The target is a TfoX N-terminal domain-containing protein.

Target sequence: MAYDEILAGRVRDRLAGLPGISDKRMFGSLAFLLDGRLAVGVTGDDLMVRVGPDGADDALTRPGARLMEMGGRRMRGWVRVDGAELDDDVLTEWLGRARDFLETLPPR

Starting nanobody, numbered sequentially along the chain: EVQLVESGGGLVQPGRSLTLSCAASGFAVSENSMGWYRQAPGKQRELVAAIPGDNIVYADSVKGRFTISRDNAKNSIYLQMNSLRPEDTALYYCAAFVRALGQNYWGQGTQVTVSS

Modelled complex:
Amino acid sequence: MAYDEILAGRVRDRLAGLPGISDKRMFGSLAFLLDGRLAVGVTGDDLMVRVGPDGADDALTRPGARLMEMGGRRMRGWVRVDGAELDDDVLTEWLGRARDFLETLPPR
Amino acid sequence: EVQLVESGGGLVQPGRSLTLSCAASGFAVSENSMGWYRQAPGKQRELVAAIPGDNIVYADSVKGRFTISRDNAKNSIYLQMNSLRPEDTALYYCAAFVRALGQNYWGQGTQVTVSS
Repeated sequence: MAYDEILAGRVRDRLAGLPGISDKRMFGSLAFLLDGRLAVGVTGDDLMVRVGPDGADDALTRPGARLMEMGGRRMRGWVRVDGAELDDDVLTEWLGRARDFLETLPPR
Repeated sequence: EVQLVESGGGLVQPGRSLTLSCAASGFAVSENSMGWYRQAPGKQRELVAAIPGDNIVYADSVKGRFTISRDNAKNSIYLQMNSLRPEDTALYYCAAFVRALGQNYWGQGTQVTVSS
């Protein structure tokens, strides 16, 4: 499976320059990490966003957001967002949610 | 067979305008993620503008000067480039992510040269 390189480029550009930013290919997806922790990913033309278990209810009220499944299992603390819903402001907000969640985690 | 064919490049003076065209075949531009990239010699390819759905996005370096558009009847996308600068000199590529095939496609590129 491939990922939309247009969306991936938009994500990369917004995360560029953040301390500890890296990315890696993960079986048809591109994953973005902050300090070695998964933050967001691009699969097909969808954005996968790590919002944490407590952030999921609010995140799912947003247009185009749905529970993320992988191999038929729900991925707790993640949502999947249709790329067609992602203008620049909406994309920035989703990346902000991921960053906010990662800030709640203990230091590594 | 999916194809993207760019046209409209050329040599122009700074401050002038050009319109690039990308004709698509094998899929509908209205149903897929479309965009323009550019690559200057010795630099990495960079996104210029995109239409991911009904939304339009631009790189900061071209906002206010470039306009991307889509003509579904002609199955084409365009890039109107105004107020051209020497740093806009690059090979411009049309790109698509075709959802039904789950794959990215690239055109061959059209050269834009902005020089006195």

None of these binders has been made or assayed; their structures and binding effects are all computed predictions.

## Design 1: A50L

For binding to the target, A50L is predicted to be very harmful. The binder's A50, in CDR2, only grazes target I6, and with leucine there the nanobody has no reliable modelled pose. The space beside I6 is probably too small for the larger side chain. A50 stays.

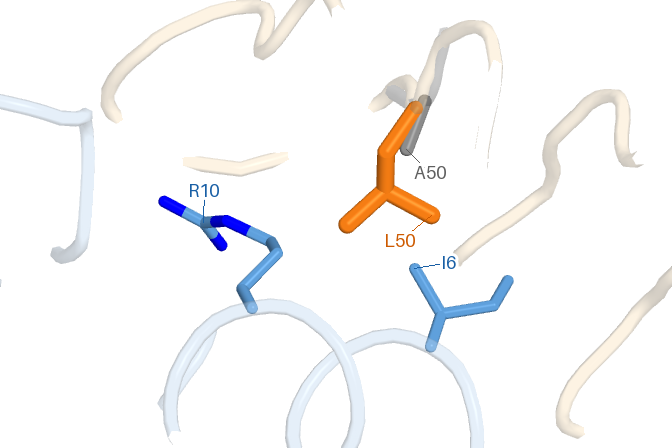
A50L, overlaid on the earlier pose near target I6 and R10, with the old side chain gray, the new one orange and target residues blue. These views use one predicted model apiece and draw its polar contacts as dashes; the text follows the consensus of the predictions, so the two can differ.

## Design 2: R99Y

The expected effect of R99Y on affinity is detrimental. R99, in CDR3, lies against target D45 and forms a salt bridge with it. The tyrosine variant cannot be placed with confidence, plausibly because a neutral ring cannot replace that charge pairing. R99 is retained.

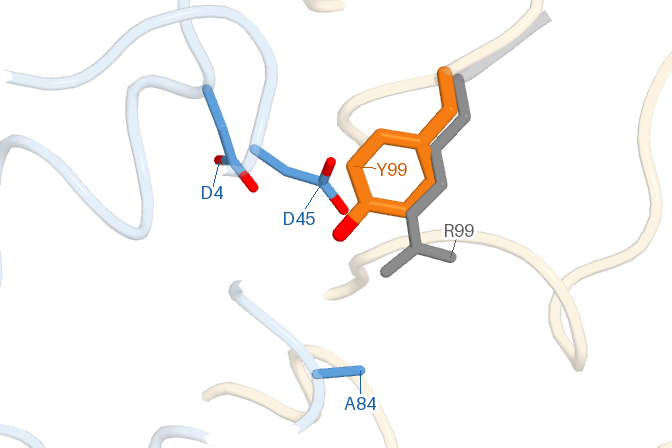
R99Y, overlaid on the earlier pose, with target D4, D45 and A84.

## Design 3: P52R

Here is what P52R does to this binder: it raises predicted affinity. P52, in CDR2, makes only glancing contact with target R10, G83, A84 and L86. Arginine rests against G83 and A84 and forms a salt bridge with target D45. The gain could come from these contacts, from freeing the loop of a rigid proline, or both. P52R is carried forward.

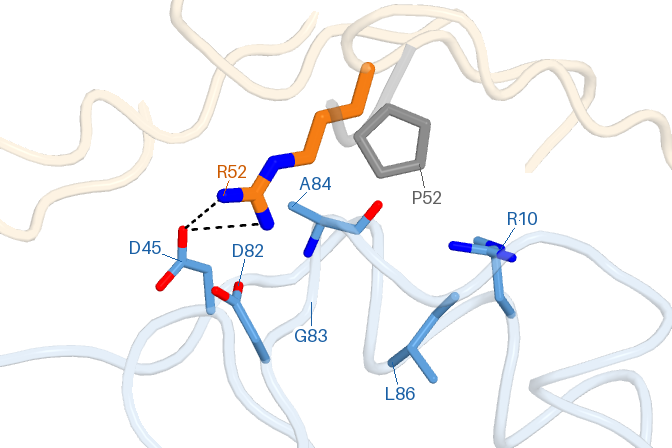
P52R with target R10, D45, G83, A84 and L86.

## Design 4: F97Y

For the F97Y variant, computed affinity rises relative to the best design so far. F97, in CDR3, sits against target Y3, D4, G44 and D45. Tyrosine preserves this packing and adds a hydrogen bond to the backbone of target A2, suggesting that the ring is already well placed to present a hydroxyl. F97Y is kept alongside P52R.

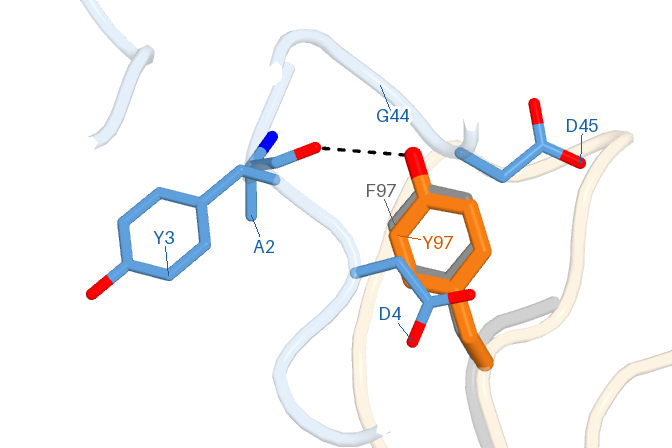
F97Y with target A2, Y3, D4, G44 and D45.

## Design 5: L101Q

The binder is changed by L101Q, and no net effect on binding is predicted. L101, in CDR3, just brushes target M1, while glutamine finds no lasting partner. The binder's N55 also loses its hydrogen bond to the backbone of target A84, at no evident cost. Position 101 appears peripheral, and the mutation is not adopted.

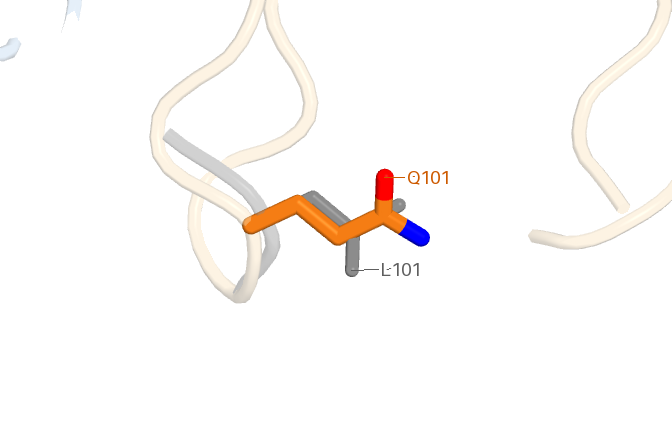
L101Q, with no target residue near enough to be drawn.

## Design 6: Y97M

For the binder carrying Y97M, modelled association is strongly disfavored relative to the best design so far. Y97 bonds to the target's A2 backbone and packs between its Y3–D4 and G44–D45 segments. Methionine yields no dependable pose, and a flexible chain is probably a poor substitute for a broad, flat ring here. Y97 stays.

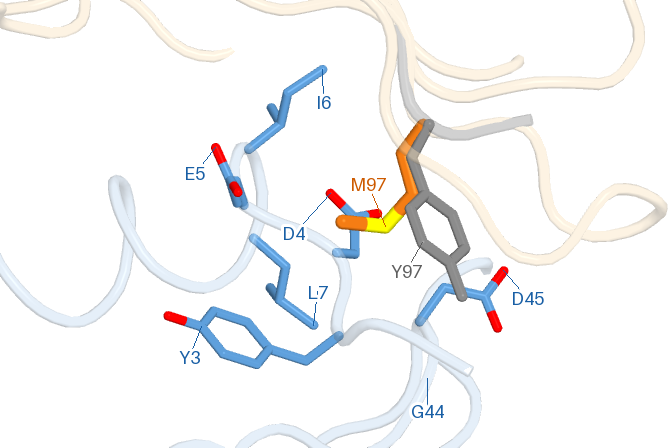
Y97M, overlaid on the earlier pose, with target Y3 through L7, G44 and D45.

## Design 7: A95G

For binding to the target, A95G is predicted to be inconsequential. At the base of CDR3, alanine and glycine alike make only marginal contact with target I6, so the methyl group seems to contribute little. The binder's W106 gains contact with target E5, without net benefit. A95 remains.

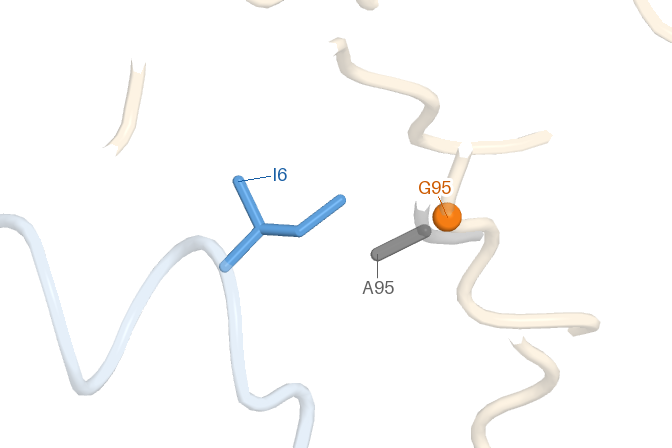
A95G beside target I6.

## Design 8: N104L

The expected effect of N104L on affinity is severely detrimental. N104, in CDR3, hydrogen-bonds to the backbone of target Y3 and E5 and rests against E5. Leucine is similar in size, but its side chain cannot make hydrogen bonds, which may explain why no convincing complex emerges. N104 is kept.

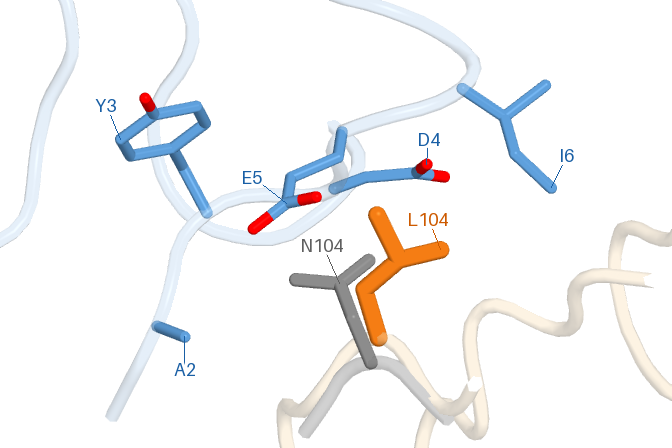
N104L, overlaid on the earlier pose, with target A2 through I6.

## Design 9: N104H

Here is what N104H does: it sharply lowers predicted affinity. Histidine can donate and accept hydrogen bonds, yet the variant has no reliable pose. Its larger ring probably cannot meet the backbone of target Y3 and E5 as asparagine's amide does. The mutation is set aside.

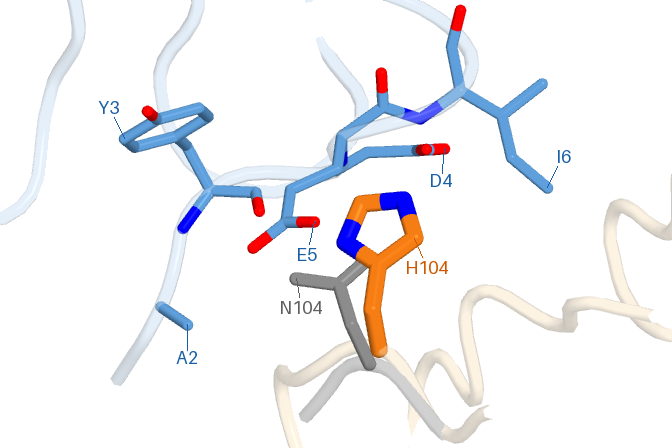
N104H, overlaid on the earlier pose, with target A2 through I6.

## Design 10: S33V

For the S33V variant, computed affinity falls far below that of the best design so far. S33, in CDR1, hydrogen-bonds to target D4, whereas the valine variant cannot be placed with confidence. A branched, nonpolar group likely crowds the aspartate while offering it no polar partner. S33 stays.

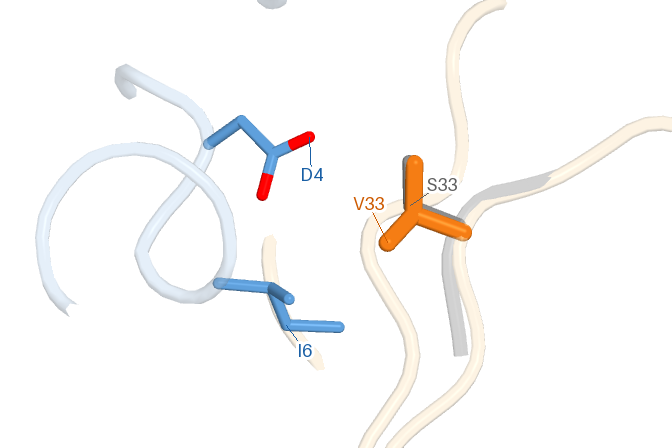
S33V, overlaid on the earlier pose, with target D4 and I6.

## Design 11: N104R

The binder is changed by N104R, and what follows is a large predicted impairment of binding. Asparagine's bonds to the target's Y3 and E5 backbone give way to an uncertain pose. Arginine might seem suited to the acidic target residues D4 and E5, but taken with leucine and histidine, it suggests that a compact amide matters more than charge. N104 is retained.

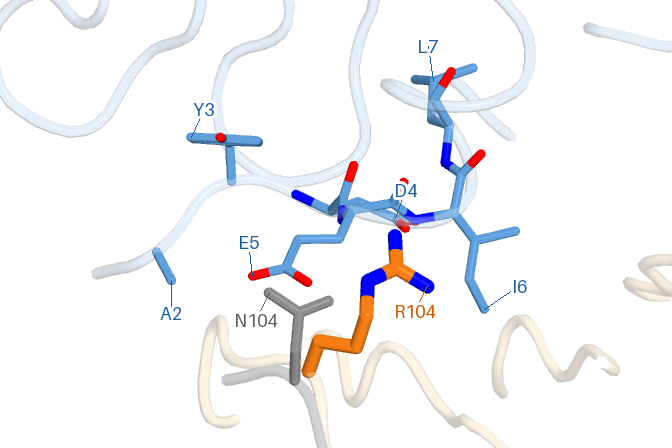
N104R, overlaid on the earlier pose, with target A2 through L7.

## Design 12: R52A

For the binder carrying R52A, modelled association is about on par with the best design so far. Alanine gives up the salt bridge to target D45 and the packing against G83 and A84, and merely grazes R10. Elsewhere, binder S33 and N55 lose their hydrogen bonds, and V57 loses contact with target D88. Binder S33, L47 and W106 gain contacts with target I6, G9 and E5, respectively.

The new packing may offset the losses, or the benefit of P52R may lie mainly in removing proline; the contacts do not settle which. R52 remains.

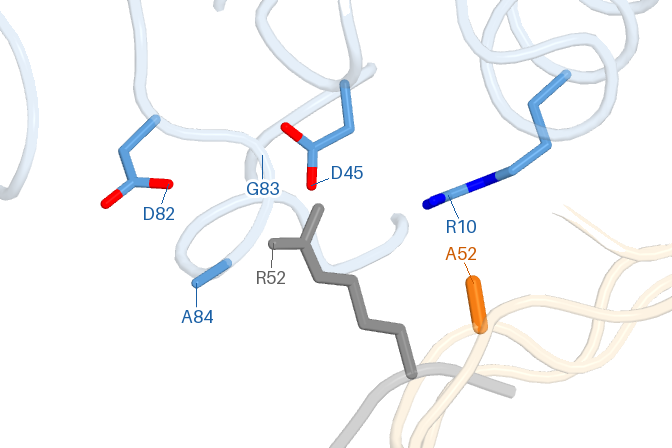
R52A with target R10, D45, D82, G83 and A84.

## Design 13: G102N

For binding to the target, G102N is predicted to be harmful. G102, in CDR3, forms a backbone-to-backbone hydrogen bond with target A2. Asparagine touches A2 without that bond, and the binder's Y97 loses its own bond to A2. A side chain here may keep the two backbones from approaching properly. G102 stays.

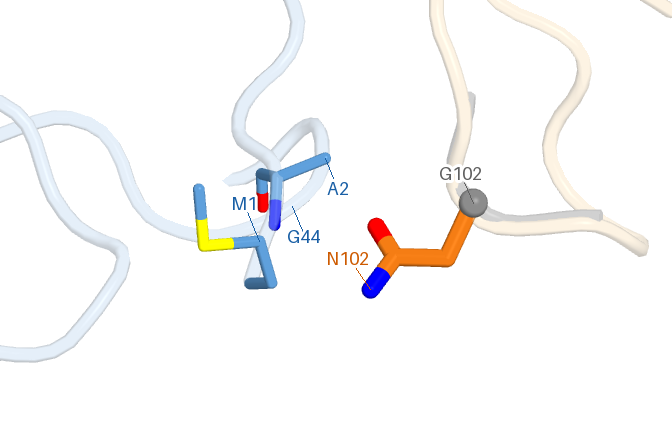
G102N with target M1, A2 and G44.

## Design 14: V57Y

The expected effect of V57Y on affinity is strongly beneficial. V57, in CDR2, contacts target R10 and D88. Tyrosine keeps R10, leaves D88, and both packs against and hydrogen-bonds to target D13, about a helical turn beyond R10. Its length apparently lets the ring lie along the arginine while the hydroxyl reaches the aspartate.

Binder L47, N55 and Y97 also gain packing with target G9, L86 and A2, respectively, suggesting a closer fit overall. V57Y is carried forward.

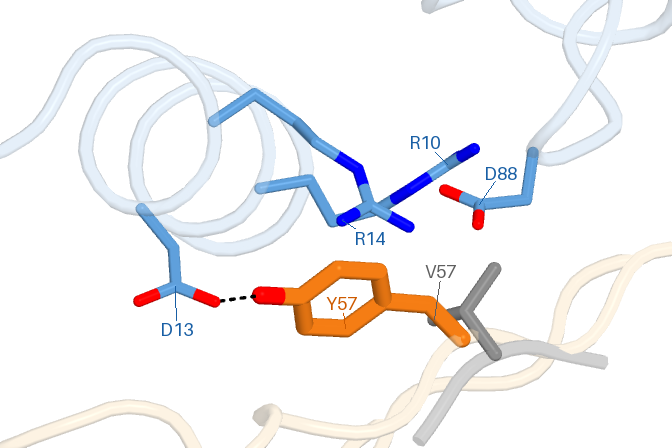
V57Y with target R10, D13, R14 and D88.

## Design 15: G102I

Here is what G102I does to this binder: it lowers predicted affinity. Isoleucine leans against target M1, but glycine's backbone bond to target A2 is gone. As with asparagine, the added packing does not seem to repay that loss. G102 is kept.

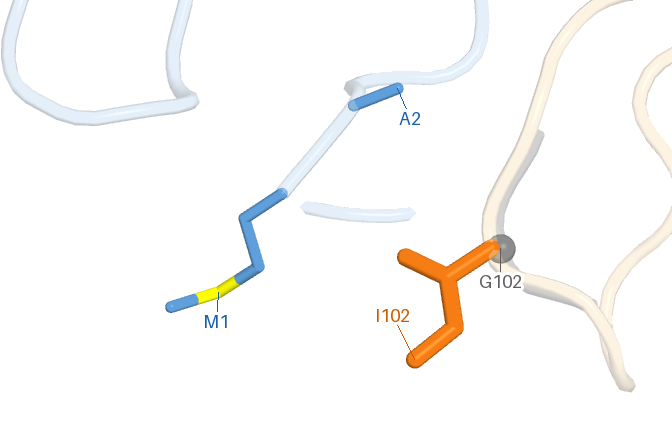
G102I with target M1 and A2.

## Design 16: S33G

For the S33G variant, computed affinity stays roughly level with the best design so far. Glycine loses the hydrogen bond to target D4 and only brushes I6. That bond thus appears dispensable, which points to bulk as the likelier problem with valine. S33 remains.

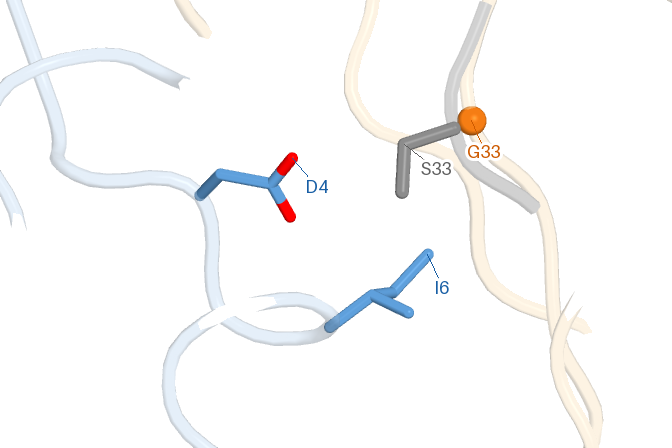
S33G with target D4 and I6.

## Design 17: N55M

The binder is changed by N55M, with no net effect expected on binding. N55, in CDR2, bonds to the backbone of target A84 and touches L86 and D87. Methionine instead lies against target R10 and D87, while the binder's R52 loses a hydrogen bond to the target's D45 backbone. The exchange appears about even, and N55 is retained.

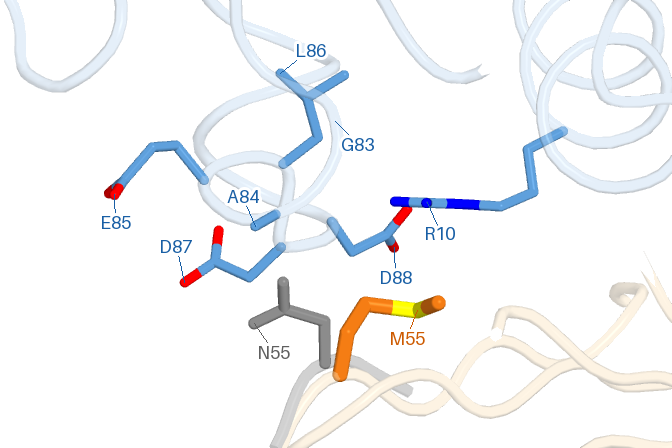
N55M with target R10 and G83 through D88.

## What the target wants from a binder

The best design overall is design 14, which combines P52R, F97Y and V57Y. It has a confidently modelled interface and is predicted to bind far better than the starting nanobody.

Final sequence: EVQLVESGGGLVQPGRSLTLSCAASGFAVSENSMGWYRQAPGKQRELVAAIRGDNIYYADSVKGRFTISRDNAKNSIYLQMNSLRPEDTALYYCAAYVRALGQNYWGQGTQVTVSS

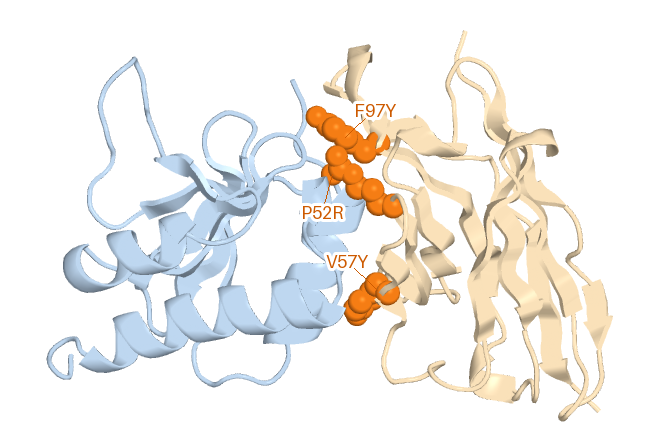
The final complex, with the target pale blue, the binder pale orange and the side chains changed by P52R, V57Y and F97Y as orange spheres.

The predictions favor a CDR3 that hydrogen-bonds to the target's N-terminal backbone between A2 and E5. This calls for tyrosine at binder position 97, glycine at 102 and asparagine at 104. They also favor arginine at 99 to pair with target D45, and tyrosine at 57 to span target R10 and D13. Arginine at 52 reaches D45 as well, although alanine does about as well there.

Binder positions 33 and 50 appear to need small side chains, while the mutations tried at 55, 95 and 101 make little difference. The predictions argue against proline at 52, against trading the ring at 97 for a flexible chain, and against removing the charge at 99. They also disfavor adding a side chain at 102 or replacing the amide at 104, even with another polar group.